# Side-chain swaps in a minibinder against a bacterial transcription regulator

The starting design was a helical minibinder of 94 residues, modelled against a largely helical surface of a bacterial transcription regulator protein. All structures and outcomes here were computed from predicted interfaces, and none was measured.

Target sequence, possibly a single domain: MEATTAQAVELPRRPEHGTPPPESCRLVLEILSRIGDKWTVMVIGTLADGPMRFNAILRAISGISHRMLTLTLRGLEQDGLVKRTAYATIPPKVEYELTELGLSLIEPLRALGDWAVRNRPAIAAARAHFASLTATQ

Starting binder: SDDDDFEDLFYVFLALSYGLRWFAEVIRKGKAPKRHVKIAMDGLTRGVRTAVRKGNRELLRMLLRRARRILAALRVRDRRAFRRLRRRLRRALR

Here is the predicted structure of the unmutated complex.
């Protein structure tokens, strides 16, 4: 009987030297850009309590268009954050819900929201000061 | 302006969506920091006011369901905060 040594974890290939960031960095930046989008954050928050049909989500998010919700849900599905389930019922039913990965984003997003609420007075003061400098010129 | 109200709704959704269902349990266990309770209460109140002003019945229904969970937890752990939130929500619904 021989104990098997754990296989070394295969590391991502290093990018070629040059201007573009490494592929792993680009993926992280794409994810961060997505979760910074207001419609994405609102859809995640709306789905936090469980599955919903498209039209229920559409009604819950004031100001979102049908097209924007379609694009947002598609992007979230593409990234594995939302799953779409079609039930073979009469009439047919389609629901969207957060995956386990999508649910894991709620706590980081809550932390950012807490920071924003806490620091809103300081940000408002900075904006007012900047505006006063522009107005006196 | 209405555009500024939408940004407030954005932050209210963020605060409400991932804190309130689970946060009721944290409150009930006596482990909720006071500043987080305040954020949740402010977010619920602001969200309900916005939903009423915009006539968004679906959002209002969702927010009131979440508010009931928080109210139930506060009634057990912090009766003063419970009365304050209940009053603020009643005012926001007018």
């Amino acid at each position: 009987m021989e104990a098997t040594t754990a296989q070394a974890v295969e590391l991502p290939r290093r990018p070629e030297h040059g201007t573009p960031p490494p592929e792993s960095c680009r993926l992280v930046l794409e994810i961060l850009s997505r979760i910074g989008d207001k419609w994405t954050v609102m859809v995640i928050g709306t789905l936090a309590d469980g599955p919903m049909r498209f039209n229920a989500i559409l009604r819950a998010i004031s100001g979102i268009s049908h097209r924007m919700l379609t694009l947002t849900l598609r992007g979230l599905e593409q990234d594995g954050l939302v799953k779409r389930t079609a039930y073979a019922t009469i009439p047919p039913k389609v629901e969207y819900e957060l995956t386990e990965l999508g649910l894991s984003l709620i706590e980081p997003l809550r932390a950012l929201g807490d920071w924003a609420v806490r620091n809103r007075p300081a940000i408002a003061a900075a904006r007012a000061h900047f505006a006063s400098l522009t107005a006196t010129q | 302006s209405d555009d500024d109200d939408f940004e407030d709704l954005f932050y209210v959704f963020l605060a409400l969506s991932y804190g309130l269902r689970w946060f009721a349990e944290v409150i009930r266990k006596g482990k909720a920091p006071k500043r987080h309770v305040k954020i949740a209460m402010d977010g619920l109140t602001r969200g309900v006011r916005t939903a009423v002003r915009k006539g968004n019945r679906e959002l209002l229904r969702m927010l009131l369901r979440r508010a009931r969970r928080i109210l139930a937890a506060l009634r057990v752990r912090d009766r003063r905060a419970f009365r304050r939130l209940r009053r603020r929500l009643r005012r926001a619904l007018r």

Binder helix 1 laid Phe6, Leu9, Leu14 and Tyr18 against target Lys38, Met42, Gly113 and Arg110, respectively. On helix 3, Ile39 met target Asp114, while Arg35 and Arg46 sat near the like charges of target Arg118 and Arg120. The loop residue Asn56 hydrogen-bonded to target Ser62 and the backbone of target Arg59 and Ala60. Helix 4 set Glu58, Leu59 and Met62 against a patch formed by target Thr46, Met52, Arg59 and Ala60, and its Arg66 and Arg69 made salt bridges with target Asp49.

Each step was built on the current lead, the best design up to that point, and compared with it. Target residues are always labelled as such, and all others belong to the binder.

## Step 1: p.Tyr18Phe and p.Asn56Glu

With p.Tyr18Phe and p.Asn56Glu, the design scored far below the start, which remained the lead. No reliable pose emerged, so the new contacts are unknown. Tyr18, which had rested on target Arg110, lost only its hydroxyl, while Asn56 lost the amide that could donate hydrogen bonds to the target backbone. The latter looks more disruptive, but the pair could not separate the two.

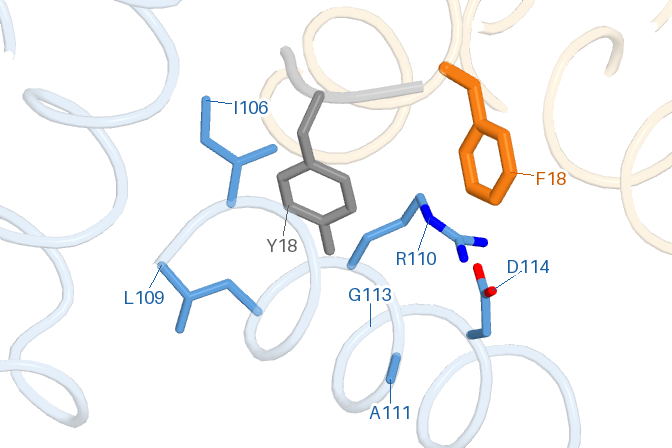
The p.Tyr18Phe swap, laid onto the earlier pose near target Arg110 and Asp114, with the old side chain gray, the new one orange and target residues blue. These views use one predicted model apiece and draw its polar contacts as dashes; only those that persist from model to model count as bonds in the text.

## Step 2: p.Phe13His and p.Arg66Val

Combining p.Phe13His with p.Arg66Val was computed to be unfavorable. Phe13 on helix 1 had only grazed target Met42 and Gly45, whereas Arg66 had paired with target Asp49. Valine cannot form that salt bridge, and histidine is more polar than phenylalanine. Either might have mattered, but the variant's placement was too uncertain to tell.

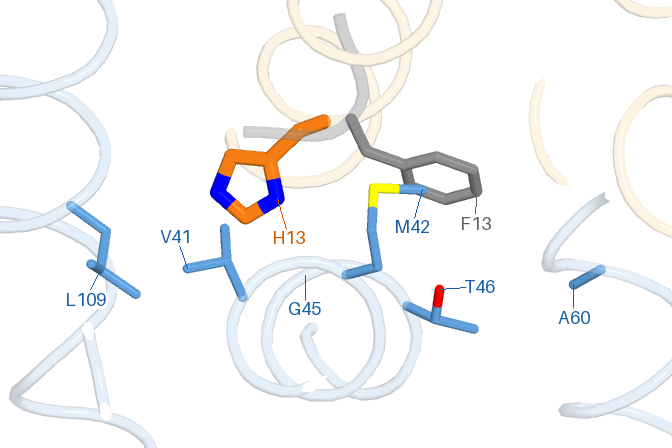
The p.Phe13His swap beside target Val41, Met42, Gly45 and Leu109.

## Step 3: p.Ser17Met and p.Thr50Phe

After p.Ser17Met and p.Thr50Phe, the modelled interface improved, and this variant became the current lead. Neither small polar residue had held a steady target contact. Met17 on helix 1 now reached target Leu109 and made a backbone hydrogen bond to target Arg110, while Phe50 on helix 3 lay against target Ser62. The larger hydrophobic side chains probably filled unused space, though neither can be credited alone. Elsewhere, Leu20 settled against target Asp49 and Arg69 lost its salt bridge there.

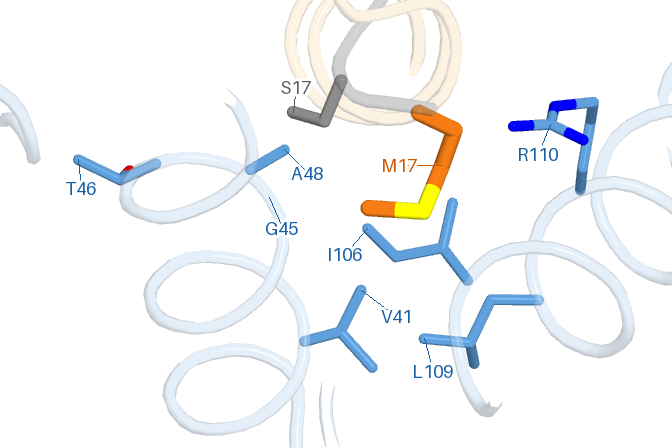
The p.Ser17Met swap among target Val41, Ile106, Leu109 and Arg110.

## Step 4: p.Leu20Ile and p.Glu58Asn

The variant carrying p.Leu20Ile and p.Glu58Asn was predicted to bind far more weakly than the current lead. Leu20, in the loop after helix 1, had both packed against target Asp49 and made a backbone hydrogen bond to it, but isoleucine hardly reached it. Glu58 had contacted target Ala56, Arg59 and Ala60, with a salt bridge to the arginine. The shorter, neutral Asn58 kept only the packing against target Arg59. Both losses plausibly contributed.

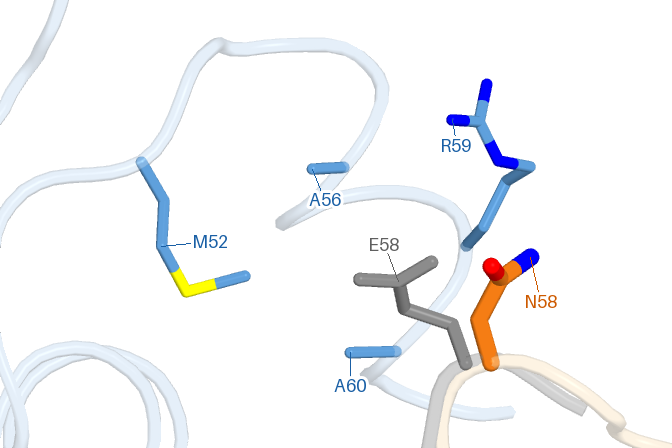
The p.Glu58Asn swap facing target Met52, Ala56, Arg59 and Ala60.

## Step 5: p.Arg66Ala

On its own, p.Arg66Ala scored below the current lead. The salt bridge from this helix 4 position to target Asp49 disappeared, and alanine found no lasting contact. Neighboring Arg65 took up a bridge to the same aspartate, apparently without making up the difference, and Met17 lost its backbone hydrogen bond. This suggests that a long, positive side chain suits position 66.

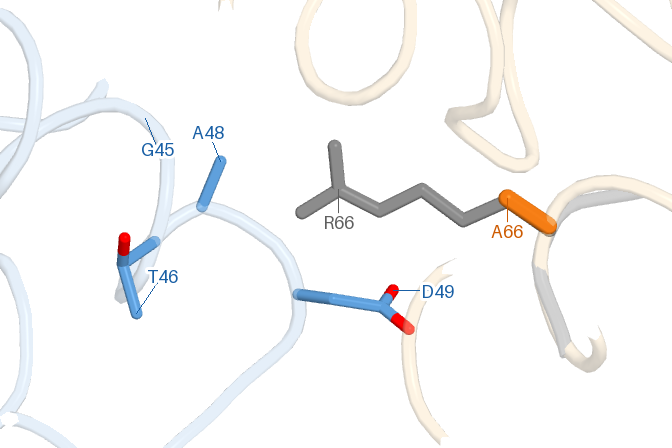
The p.Arg66Ala swap near target Gly45, Thr46, Ala48 and Asp49.

## Step 6: p.Arg35Asn

With p.Arg35Asn, the modelled interface deteriorated. In the current lead, Arg35 formed a salt bridge with target Asp114 despite lying close to target Arg118. Asparagine removed the like-charge pairing but only brushed the aspartate. The bridge seems to have been worth more than any relief from repulsion.

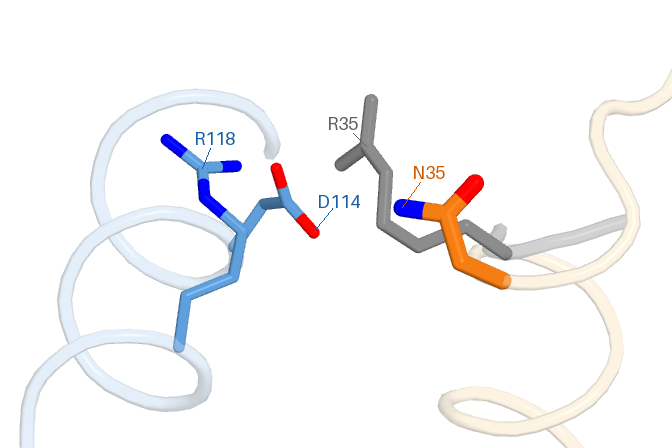
The p.Arg35Asn swap beside target Asp114 and Arg118.

## Step 7: p.Leu16Asn

The p.Leu16Asn variant scored about level with the current lead and was not carried forward. Leu16 on helix 1 had covered target Met42 and Gly45, and asparagine retained only the glycine contact. Packing shifted elsewhere too, with Leu14 gaining target Val117 and Met62 losing target Met52. Those changes may have balanced out, or position 16 may simply be tolerant.

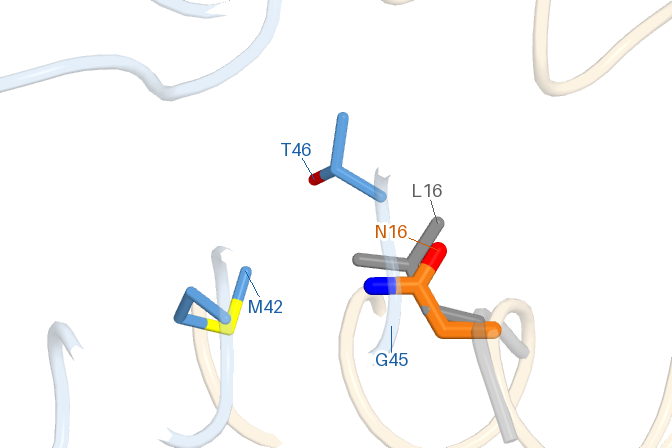
The p.Leu16Asn swap next to target Met42, Gly45 and Thr46.

## Step 8: p.Arg35Lys

The swap p.Arg35Lys was computed to be unfavorable. Lysine preserved the positive charge, yet it made no salt bridge with target Asp114 and merely skimmed target Arg118. Taken with the asparagine result, this suggests that the site depends on arginine's reach and broad guanidinium group as well as its charge.

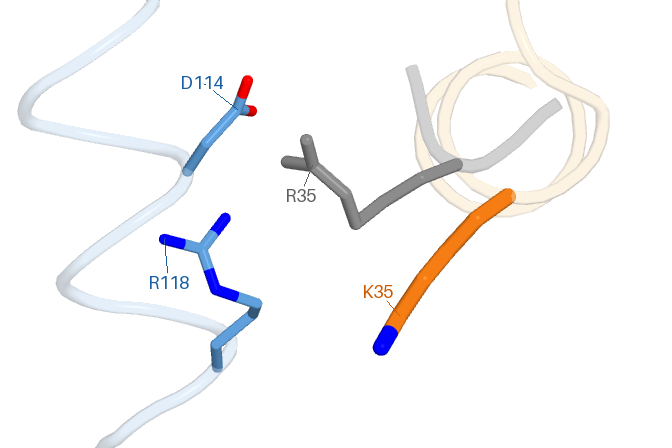
The p.Arg35Lys swap with target Asp114 and Arg118.

## Step 9: p.Tyr18Asp and p.Asn56Tyr

Together, p.Tyr18Asp and p.Asn56Tyr scored far below the current lead, and the binder could not be placed with confidence. Aspartate removed the ring that had lain against target Arg110. Tyrosine put a bulky ring where the compact Asn56 had hydrogen-bonded to target Arg59, Ala60 and Ser62. Either change could have unsettled the complex.

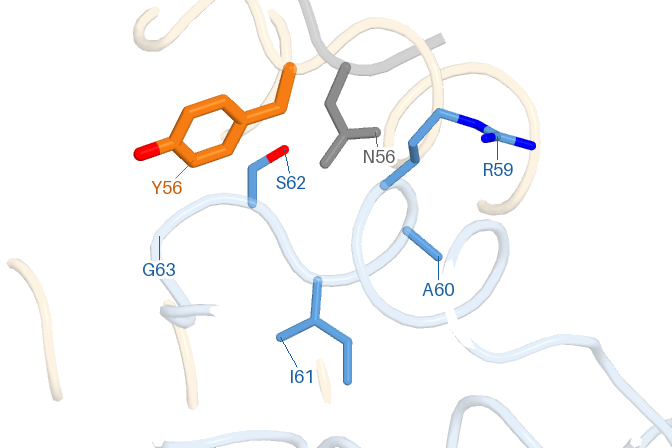
The p.Asn56Tyr swap along the target stretch from Arg59 to Gly63.

## Step 10: p.Met17Asp and p.Met62Ser

Introducing p.Met17Asp and p.Met62Ser made predicted binding much weaker, with no dependable pose to inspect. Met17 had packed against target Leu109, and Met62 against target Thr46 and Met52. A carboxylate is costly to bury beside leucine, and serine is much shorter than methionine, so helices 1 and 4 may both have lost packing.

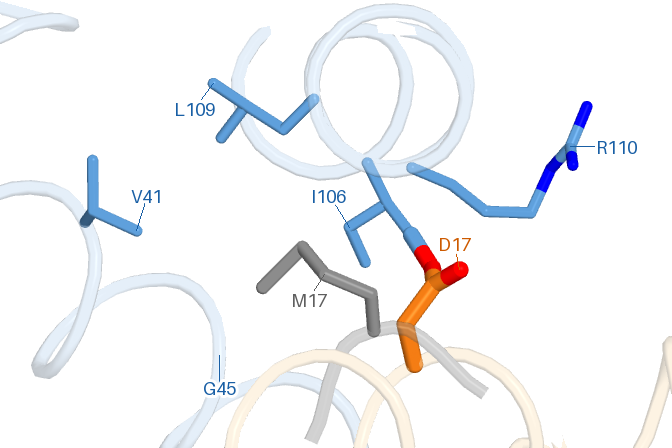
The p.Met17Asp swap among target Val41, Ile106, Leu109 and Arg110.

## Step 11: p.Tyr18Ile and p.Lys54Glu

Under p.Tyr18Ile and p.Lys54Glu, the modelled interface deteriorated. Ile18 still touched target Arg110, and position 54 on helix 3 had no steady target partner before or after. However, the Met17 backbone hydrogen bond to target Arg110 and the Arg35 bridge to target Asp114 were lost. The branched isoleucine may have seated helix 1 differently, although an effect of the charge reversal cannot be excluded.

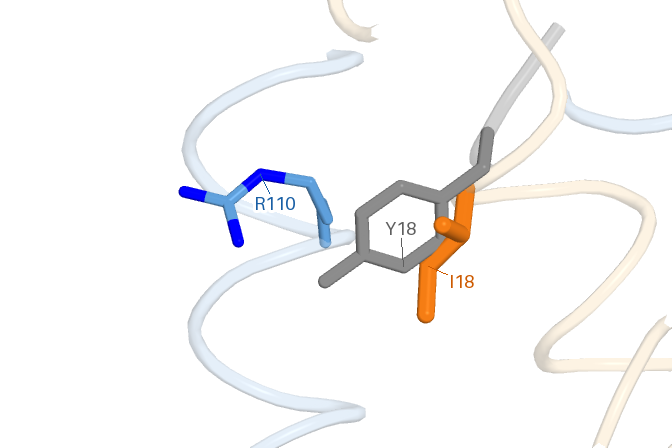
The p.Tyr18Ile swap against target Arg110.

## Step 12: p.Tyr18His

The single swap p.Tyr18His was predicted to weaken binding. Histidine stayed against target Arg110, as tyrosine had, but Met17 lost its backbone hydrogen bond to that residue, and Leu20 shifted its packing from target Asp49 to target Ala48. The smaller ring perhaps supported the surrounding contacts less well.

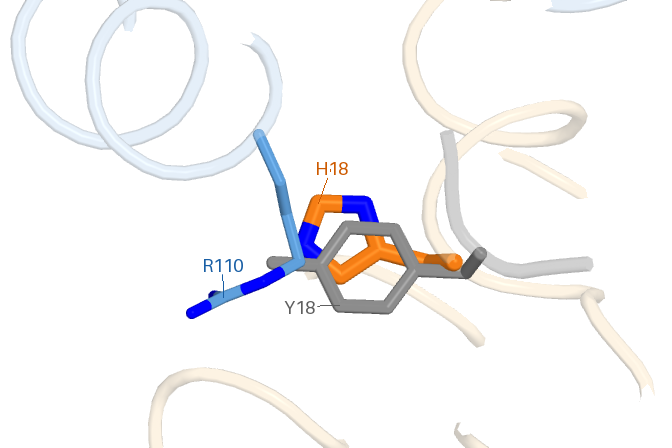
The p.Tyr18His swap beside target Arg110.

## Step 13: p.Gly19Leu and p.Ile39Phe

The pair p.Gly19Leu and p.Ile39Phe was computed to be strongly unfavorable. Gly19, at the end of helix 1, had lightly touched target Asp49, whereas leucine held no steady contact. Ile39 had spanned target Asp114 and Val117, and phenylalanine kept only the valine. Glycine permits backbone turns that other residues resist, so strain is one possible cause, and a poorly fitting ring at position 39 is another.

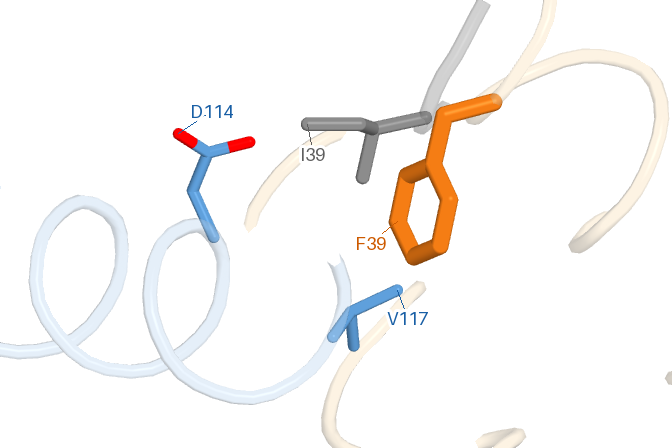
The p.Ile39Phe swap facing target Asp114 and Val117.

## Step 14: p.Gly19His and p.Trp22Tyr

With p.Gly19His and p.Trp22Tyr, the modelled interface deteriorated sharply. His19 remained in marginal contact with target Asp49. On helix 2, Trp22 had leaned on target Arg110, but tyrosine only grazed target Glu107. His36 gained a hydrogen bond to target Arg110 as Met17 lost its own. Both variants that replaced Gly19 fared badly, which hints at a need for glycine, but each carried a second swap.

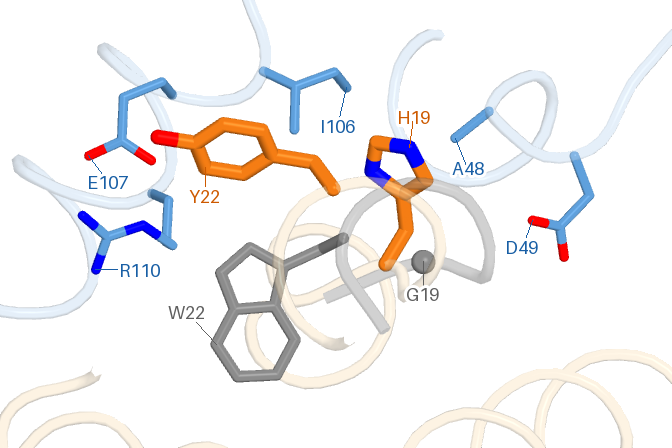
The p.Trp22Tyr and p.Gly19His swaps near target Asp49, Glu107 and Arg110.

## Step 15: p.Val12Glu and p.Arg66Pro

A design bearing p.Val12Glu and p.Arg66Pro scored far below the current lead, and its position on the target was unresolved. Val12 on helix 1 had just reached target Met42, an unpromising neighbor for a charge. Proline removed the side chain that bridged to target Asp49 and, lacking a backbone NH, may also have distorted helix 4.

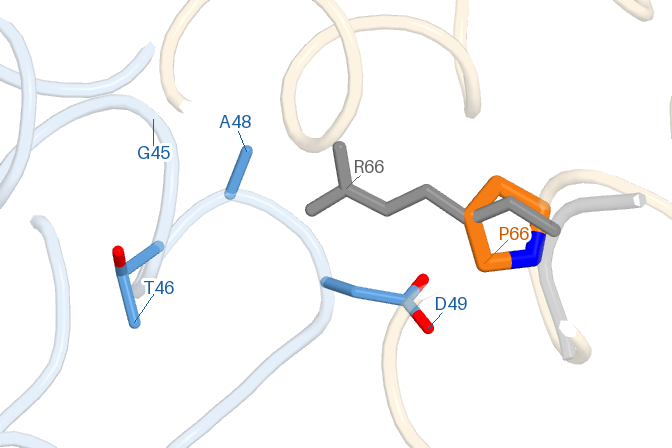
The p.Arg66Pro swap near target Gly45, Thr46, Ala48 and Asp49.

## Step 16: p.Leu16Phe and p.Lys54His

Making p.Leu16Phe and p.Lys54His left predicted binding essentially unchanged, and neither was kept. Phe16 maintained leucine's contacts with target Met42 and Gly45 and added target Thr46, while position 54 still had no regular partner. Since asparagine had also made little difference, position 16 appears to accept quite different side chains.

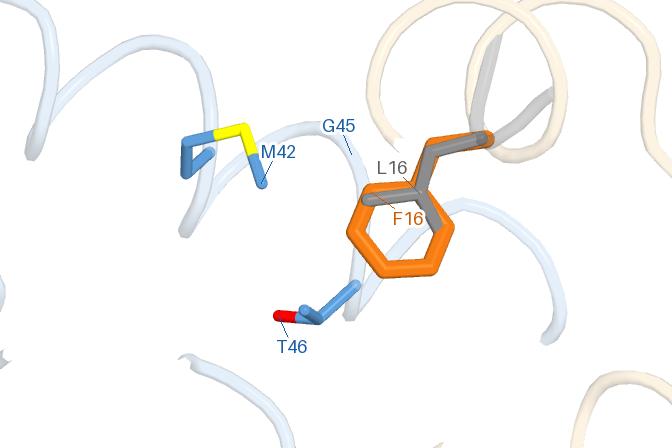
The p.Leu16Phe swap next to target Met42, Gly45 and Thr46.

## Step 17: p.Phe6Glu and p.Val26Lys

The variant with p.Phe6Glu and p.Val26Lys was predicted to bind more tightly and became the current lead. Phe6 had touched target Lys38 in the starting design but had no steady contact in the step 3 lead. Glu6 formed a salt bridge with that lysine, while position 26 on helix 2 made no steady contact as either residue. Arg21 also gained a bridge to target Asp49. Better charge pairing is a likely explanation, though neither swap was tested alone.

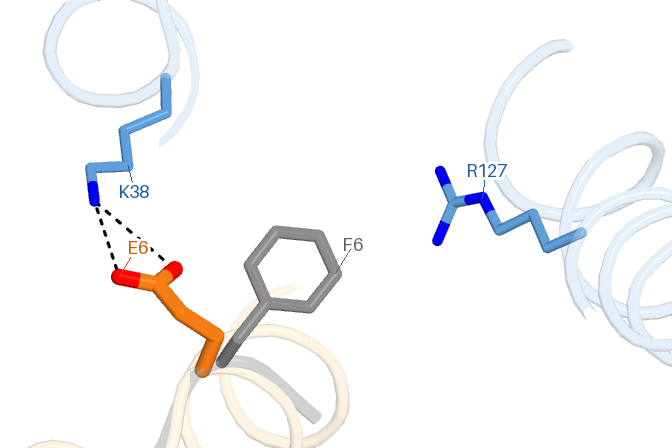
The p.Phe6Glu swap with target Lys38 and Arg127.

## Step 18: p.Tyr18Ser

The p.Tyr18Ser variant scored below the new lead. Tyr18 had both packed against target Arg110 and hydrogen-bonded to it, and serine did neither. Fresh contacts elsewhere, including Trp22 with target Glu107, evidently did not compensate. A hydroxyl seems to be of little use here without the ring that carries it out to the target.

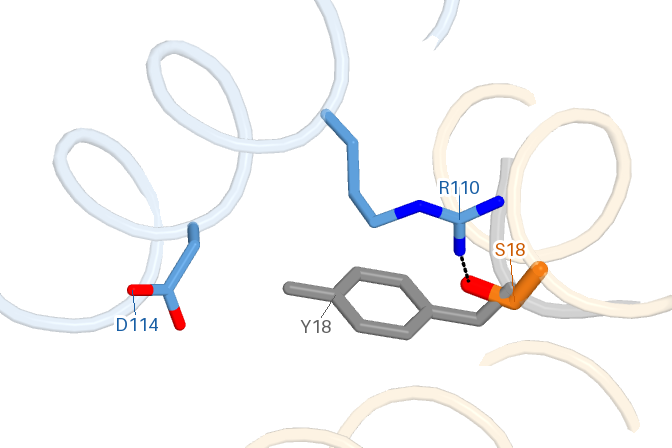
The p.Tyr18Ser swap near target Arg110 and Asp114.

## Step 19: p.Trp22Asp

The swap p.Trp22Asp was computed to be favorable and was kept. Tryptophan's packing against target Arg110 gave way to a salt bridge. Asp22 also sat near the like charge of target Glu107, but Lys26, carried over from step 17, now paired with that glutamate and may have offset the repulsion. Phe10 and Leu20 gained packing against target Arg120 and Ile106, respectively. Complementary charges appear to suit this patch better than a large aromatic ring.

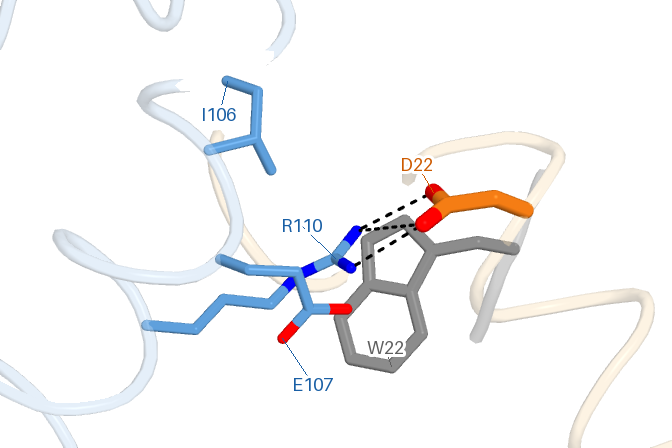
The p.Trp22Asp swap beside target Ile106, Glu107 and Arg110.

## The resulting design and what the target favors

The step 19 design was the best overall and scored far above the start, with a confidently predicted interface. It carried p.Phe6Glu, p.Ser17Met, p.Trp22Asp, p.Val26Lys and p.Thr50Phe.

Final binder: SDDDDEEDLFYVFLALMYGLRDFAEKIRKGKAPKRHVKIAMDGLTRGVRFAVRKGNRELLRMLLRRARRILAALRVRDRRAFRRLRRRLRRALR

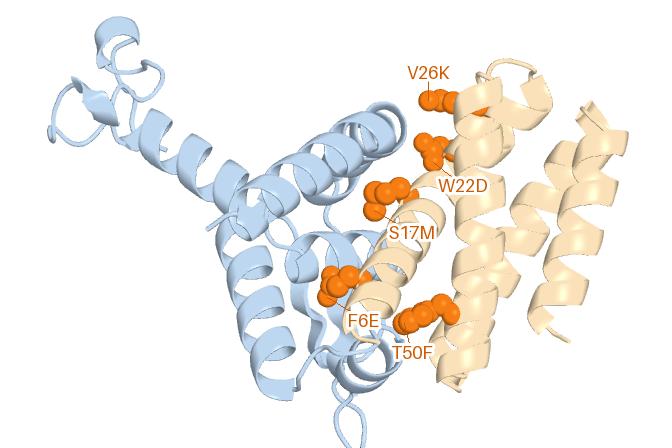
The whole final complex, with the target pale blue, the binder pale orange and the side chains that differ from the start as orange spheres.

The predictions favor a hydrophobic face on helix 1, with Phe10, Phe13, Leu14 and Met17 covering the target surface around Val41, Ile106, Leu109 and Val117. Beside it, they favor tyrosine at position 18 against target Arg110, where histidine and serine each fell short. Paired swaps give less certain support for Gly19, hydrophobic Leu20, Ile39, Phe50 and Met62, and the small hydrogen-bonding amide of Asn56.

Around that packing, the models favor matched charges. Single swaps support arginine at position 35 for target Asp114, arginine at 66 for target Asp49, and aspartate at 22 for target Arg110. Glu6, Lys26 and Glu58 fit the same pattern opposite target Lys38, Glu107 and Arg59. Position 16 appears to leave room for variation.

The predictions argue against shrinking Tyr18 or replacing the arginines at 35 and 66, even with lysine in the case of Arg35. More tentatively, they discourage acidic residues at positions 12 and 17, bulk at 19 and 56, and proline within helix 4.